Nanobody mutations at a helix and strand of a Pantoea Mrr domain protein

A phenylalanine projecting from a target helix was the most distinctive residue of the site, with the nanobody's loops and framework gathered around its ring. The target was a restriction endonuclease type IV Mrr domain-containing protein from Pantoea. All structures and binding outcomes described here were predicted by computation, and none came from an assay.

Target sequence: MNSSDQAVISATSFTQAATLLEQSSRAHVQLSWNISGDEFFRLVNLVKQGSEMSIEKEEDVFWLTQK

Starting nanobody sequence: QVQLVESGGGLVQAGGSLRLSCAASGRTSSIYEVGWFRQAPGKEREIVGAIEWSGGSTYYADSVRGRVTISRDYAQNTVYLQMNSLKPEDTAVYYCAAVINLNGNNKRRMKLDLYWGQGTQVTVSS

Predicted starting complex, target first:
Amino acid sequence: MNSSDQAVISATSFTQAATLLEQSSRAHVQLSWNISGDEFFRLVNLVKQGSEMSIEKEEDVFWLTQK
Amino acid sequence: QVQLVESGGGLVQAGGSLRLSCAASGRTSSIYEVGWFRQAPGKEREIVGAIEWSGGSTYYADSVRGRVTISRDYAQNTVYLQMNSLKPEDTAVYYCAAVINLNGNNKRRMKLDLYWGQGTQVTVSS
């Protein structure tokens, strides 16, 4: 069963998450900070503009994942 | 797919009130959260506030807290922004945006996308 096939990275700021999106990261990225309302909409918008990542919420944790 | 249409903008005198509407159509059952934003000339777009669709929890930016209220009409799939004690610096184009769960109503595993409306102009004269 799937356990740890991909690298897992924890992003601790909006800037770090945005950088990972720009680099077209191949990892699963956990969004590990208190995301403000403005930051949330900005993140969703950045993901929509990029074609390689998606934003998901699983068990109250937000993730950036590769499509 | 979700479409958003803002309405209710216009010219109002300082101290006045205005209610904006954001009408959603299409796959509205997938709406997770709706936000209101504004962009004044020469400035970056900023959040005004947001409402979580199912629970009704609201968030307001500090710059408008105490002067605005966001509410929803579940039956009409419409979100409102009530603005009071308007000031000339509230002059802007106001936009609504919806965060959509592509996995429908599955709250344990959500895949999020974003849709914007076209905006409505609010002008507050002194």

Residues were numbered sequentially along each chain, not by an antibody scheme, and all mutations were in the binder. The phenylalanine, target F41, lay against binder E33, F37, A50, A97, V99 and L114. Beside the helix, binder CDR3 residues R108, M110 and L112 formed backbone hydrogen bonds with target E59, K57 and I55, respectively, like one strand pairing with another. The starting design served as the first running best.

L112W, in CDR3, was predicted to weaken binding. Leucine had rested against target F40 and F62. Tryptophan also reached V44 and I55, but hydrogen bonds from binder R108 to target E59 and from binder L114 to target K48 disappeared. The bulky indole may have gained its contacts by displacing the surrounding loop.

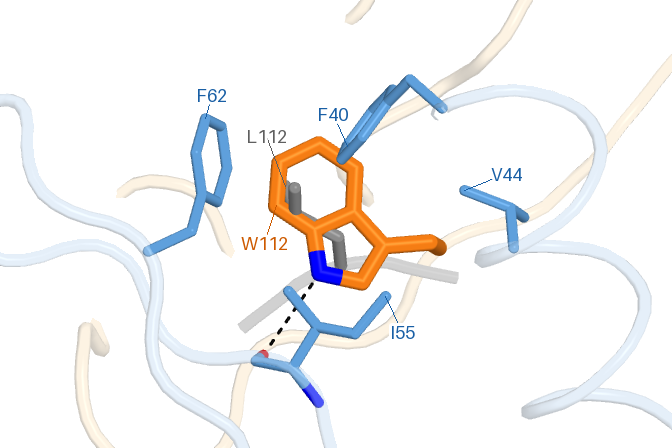
L112W is shown with the old side chain in gray, the new one in orange, and target F40, V44, I55 and F62 in blue. Here and below, any dashes link polar atoms that lie close in one sampled model; the description keeps to bonds found in a majority of the models.

The CDR3 mutant V99S ranked lower than the starting design. Valine had touched the rings of target F40 and F41, whereas the serine mutant could not be placed reliably. A small polar side chain was probably a poor partner for this aromatic surface.

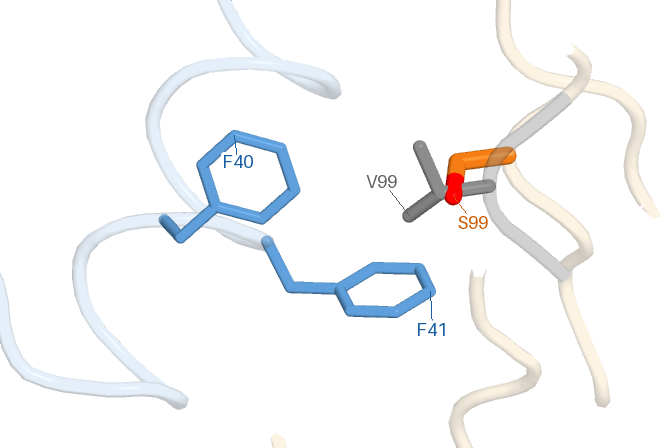
V99S is shown with target F40 and F41.

R108L/L112F, both in CDR3, was expected to enhance affinity and became the running best. L108 gave up the salt bridge to target E59 but kept the backbone hydrogen bond. F112 retained leucine's interactions and added packing against target V44, I55, E56 and K57. A phenyl ring plausibly filled the space between helix and strand without tryptophan's disruption, although this mutant did not separate the two mutations.

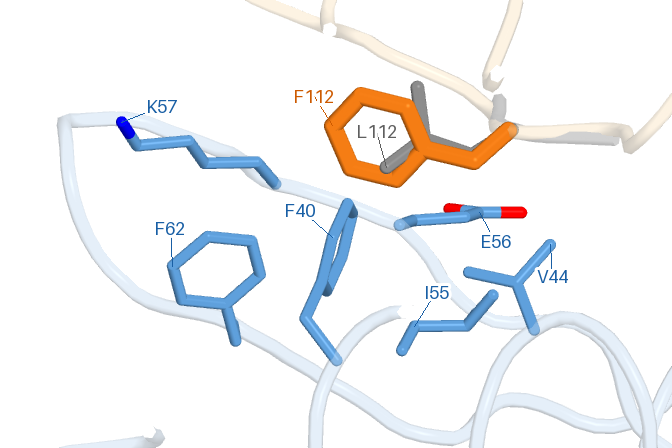
L112F is shown with target F40, V44, I55, E56, K57 and F62.

The CDR3 pair V99Y/R109F ranked far lower than the new running best and gave no dependable binding geometry. V99 had fitted against target F40, F41 and V44, and R109 had formed a salt bridge with target E58. Crowding by tyrosine, loss of the charge pair, or both could have been responsible.

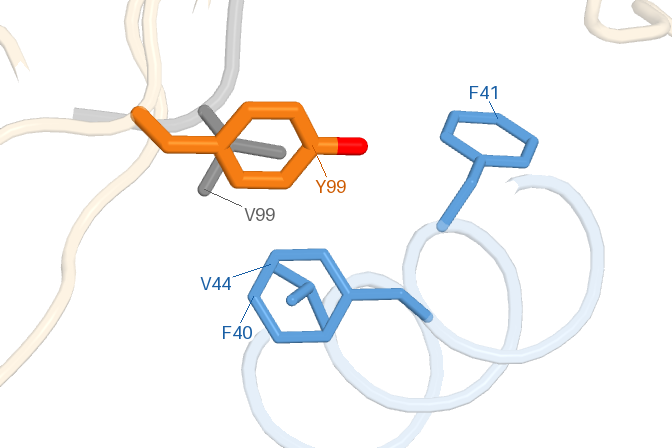
V99Y is shown with target F40, F41 and V44.

Combining a CDR2 proline with a reversion, A50P/F112L was predicted to weaken binding. Proline still touched target F41, as alanine had, but L112 lost the ring's packing against target V44, E56 and K57. Binder Y32 also lost its hydrogen bond to target K57, and binder R109 its packing against E58. The result was consistent with a preference for phenylalanine, though proline may have contributed.

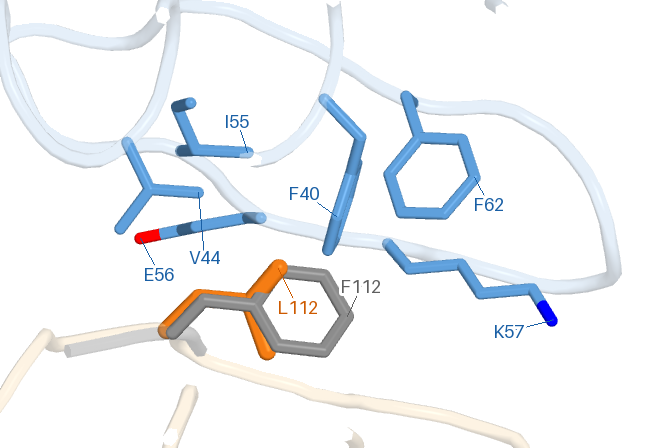
F112L is shown with target F40, V44, I55, E56, K57 and F62.

In CDR1, E33D/G35E was expected to reduce affinity. The shorter D33 no longer reached target F41, while E35 pressed against the ring that glycine had only grazed. Binder W116 gained contact with F41 and binder V99 lost it. Placing a carboxylate beside this nonpolar ring may have been costly, as may the rearranged packing.

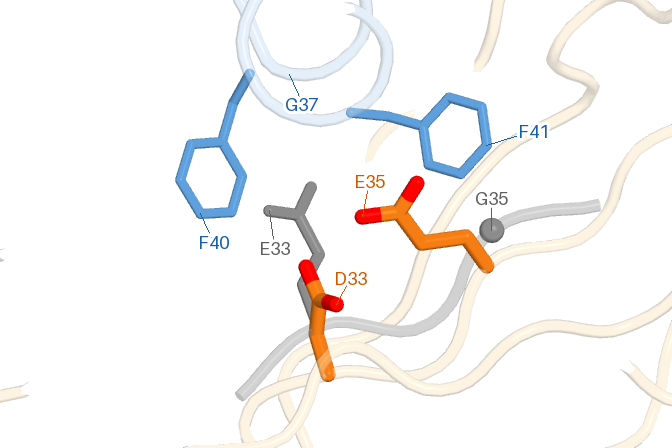
E33D/G35E is shown with target G37, F40 and F41.

V99T left predicted affinity essentially unchanged, and valine was retained. Threonine, which shares valine's branched shape, kept the contacts with target F40, F41 and V44. Set beside the serine result, this suggested that shape mattered more here than the absence of a hydroxyl. The salt bridge from binder R109 to target E58 vanished without an evident penalty.

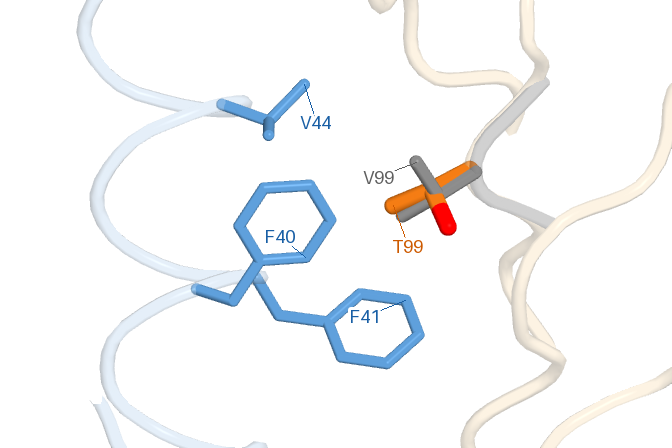
V99T is shown with target F40, F41 and V44.

E33Y/V99W was predicted to weaken binding greatly. Both original residues had bordered target F41, and with larger aromatic replacements no reliable complex emerged. Overfilling of the space around that ring was a reasonable inference, in line with the earlier mutant containing V99Y, but neither mutation was examined alone.

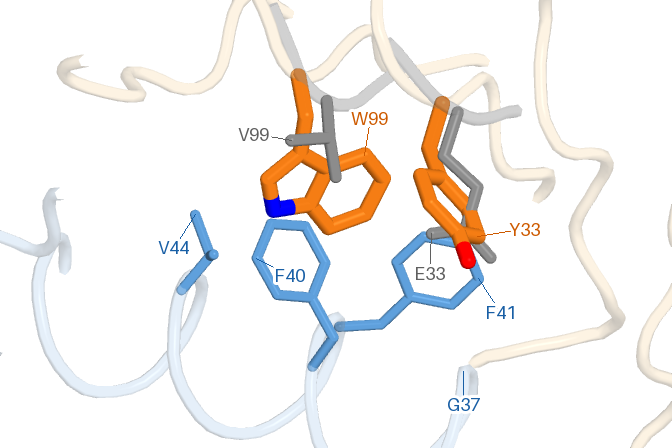
E33Y/V99W is shown with target G37, F40, F41 and V44.

The single mutant F112M ranked lower than the running best. Methionine preserved the backbone hydrogen bond to target I55 and packed against F40 and I55, but lost V44, E56, K57 and F62. A flexible nonpolar chain apparently could not cover the surface spanned by the flat ring.

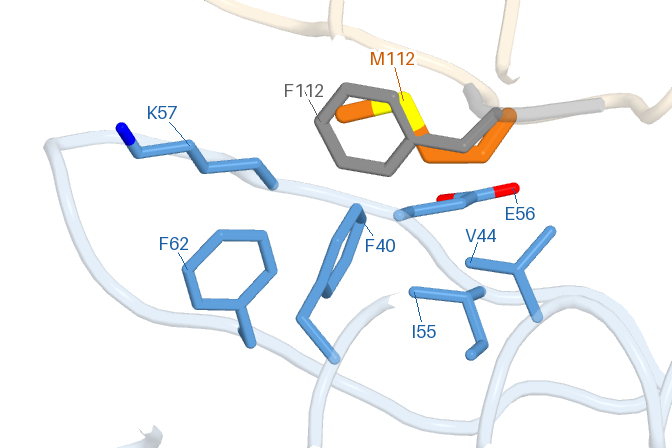
F112M is shown with target F40, V44, I55, E56, K57 and F62.

F112M/L114Y was expected to reduce affinity sharply. In the running best, CDR3 residue L114 lay against target F41 and N45, and its backbone accepted a hydrogen bond from K48. The mutant's placement was too uncertain to assign contacts. Because the decline exceeded that of F112M alone, tyrosine probably added a penalty, perhaps through its bulk beside the helix.

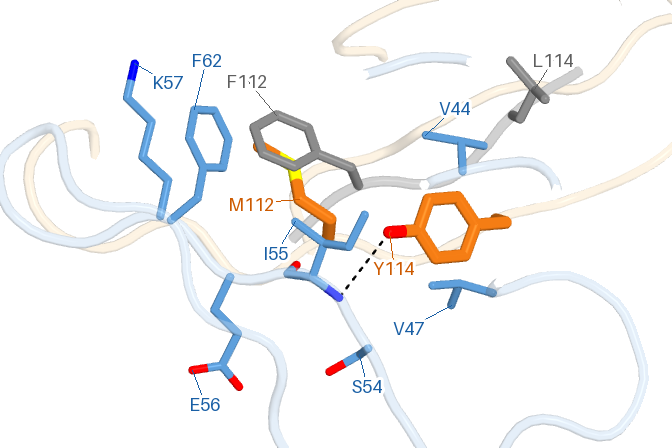
F112M/L114Y is shown with target V44, V47, S54, I55, E56, K57 and F62.

With F112Q, the design ranked far lower and had no trustworthy bound structure. Glutamine is similar to methionine in length but ends in a polar amide. Its larger penalty suggested that the patch formed by target F40, V44, I55 and F62 offered little to compensate for removing that amide from water.

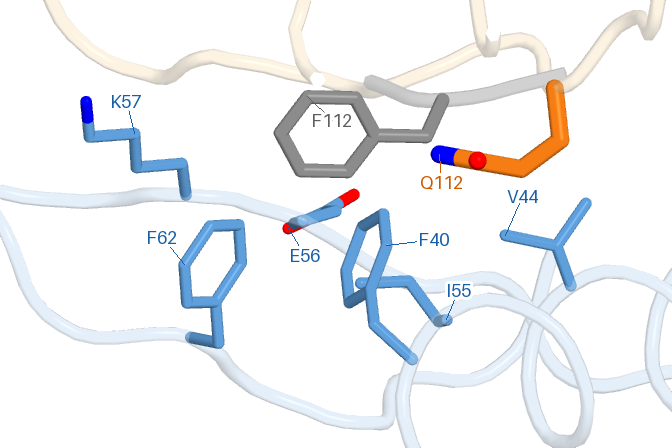
F112Q is shown with target F40, V44, I55, E56, K57 and F62.

Y32I/Y59H ranked about level with the running best and was not carried forward. In CDR1, I32 lost tyrosine's packing against target F40 and its hydrogen bond to K57. In CDR2, H59 touched target G37, where tyrosine had made no lasting contact. Either these contacts mattered little or the loss and gain offset each other.

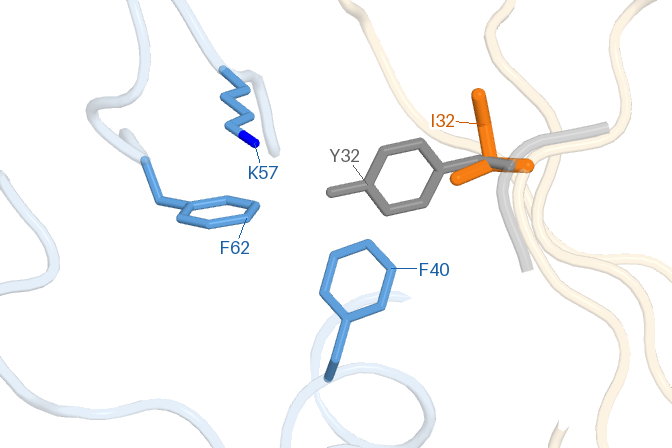
Y32I is shown with target F40, K57 and F62.

L114I was predicted to strengthen binding and joined R108L/L112F in the running best. Isoleucine left target F41, stayed against N45 and gained packing with V44 and K48, while the backbone hydrogen bond to K48 persisted. Moving the side-chain branch closer to the backbone apparently suited this part of the helix, with no change in size or charge.

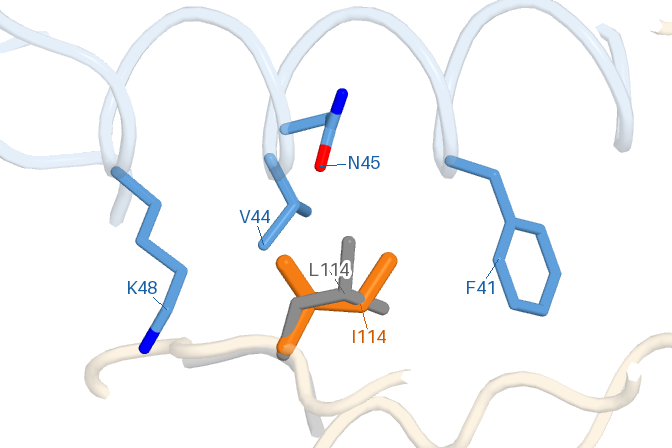
L114I is shown with target F41, V44, N45 and K48.

Predicted binding was about the same after the CDR3 mutation K111N, so lysine stayed. It had lain along target S54 and E56, whereas the shorter asparagine touched only E56. Neither the positive charge nor the reach to S54 appeared important.

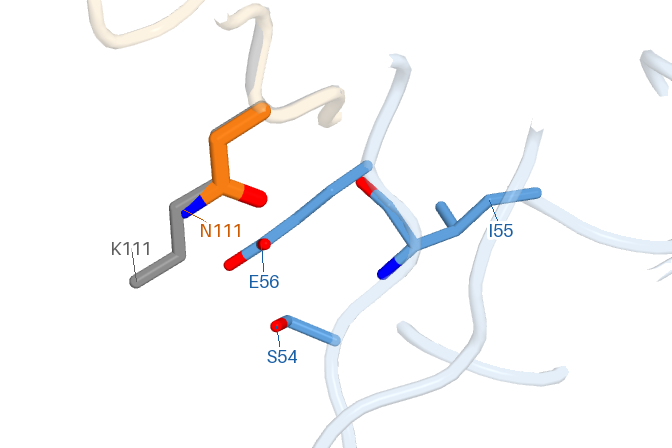
K111N is shown with target S54, I55 and E56.

Y59V/F112M was expected to reduce affinity. Binder Y59 had only brushed target D38, and valine made no persistent contact. M112 kept its backbone hydrogen bond but packed only against target V44 and K57, losing the aromatic partners F40 and F62. Given the earlier result for F112M alone, removal of the phenyl ring was the likelier cause.

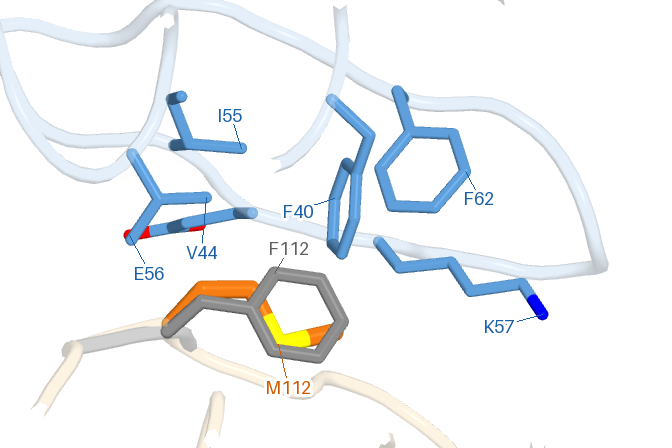
F112M is shown with target F40, V44, I55, E56, K57 and F62.

D113G/I114L, in CDR3, ranked far lower than the running best. Glycine removed the salt bridge to target K48 and scarcely reached V44, while L114 returned to target F41 and N45 without the hydrogen bond to K48. Elsewhere, binder V99 lost target V44, and binder L108 and W116 lost their hydrogen bonds to target E59 and N45. Leucine had supported the interface in earlier designs, so the missing charge or glycine's flexibility probably compounded the cost of the reversion.

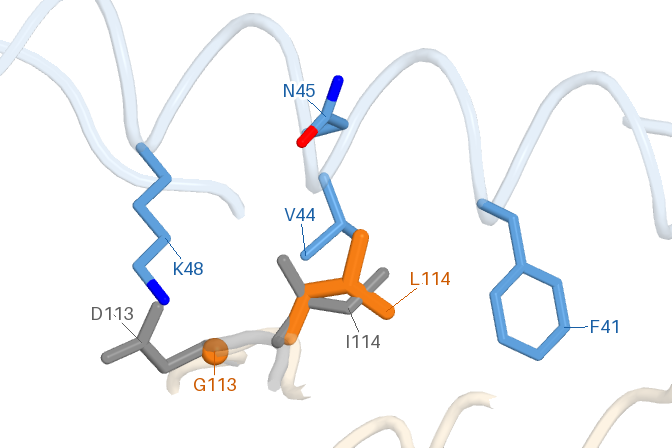
D113G/I114L is shown with target F41, V44, N45 and K48.

The best design overall was R108L/L112F/L114I. It ranked far higher than the starting nanobody, and its interface was predicted with confidence.

Final nanobody sequence: QVQLVESGGGLVQAGGSLRLSCAASGRTSSIYEVGWFRQAPGKEREIVGAIEWSGGSTYYADSVRGRVTISRDYAQNTVYLQMNSLKPEDTAVYYCAAVINLNGNNKLRMKFDIYWGQGTQVTVSS

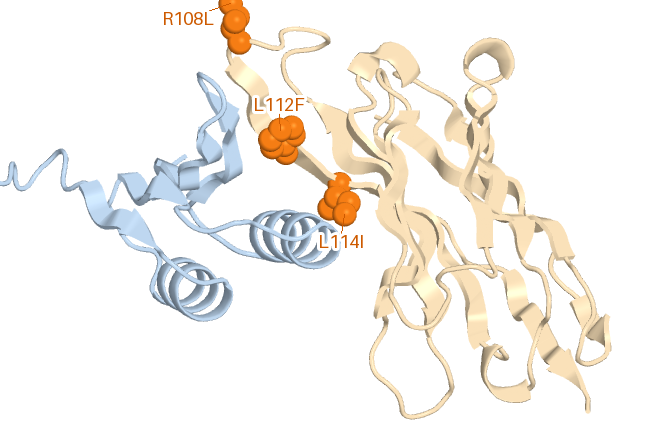
The whole final complex is shown with the target in pale blue, the binder in pale orange, and side chains that differ from the start as orange spheres.

Taken together, the predictions favored a binder that paired its CDR3 backbone with target I55, K57 and E59 while fitting nonpolar side chains closely against the helix. Binder position 112 did best with phenylalanine, which bridged helix and strand, and position 114 with isoleucine against target V44, N45 and K48. Position 99 called for a compact branched residue, valine or threonine, beside target F40 and F41. Binder E33, F37, A50 and A97 completed the enclosure of F41. The salt bridge from binder D113 to target K48 appeared worth keeping, although the evidence came from a double mutant, whereas the salt bridges of binder residues 108 and 109 and the charge at 111 seemed dispensable.

The predictions disfavored tryptophan, methionine and especially glutamine at binder position 112, as well as serine at 99. With less certainty, because the mutations came in pairs, they also argued against large aromatic residues at 33, 99 or 114, an added carboxylate at 35 and glycine at 113. On this surface, a close match of shape with the CDR3 hydrogen bonds intact appeared to matter more than added bulk.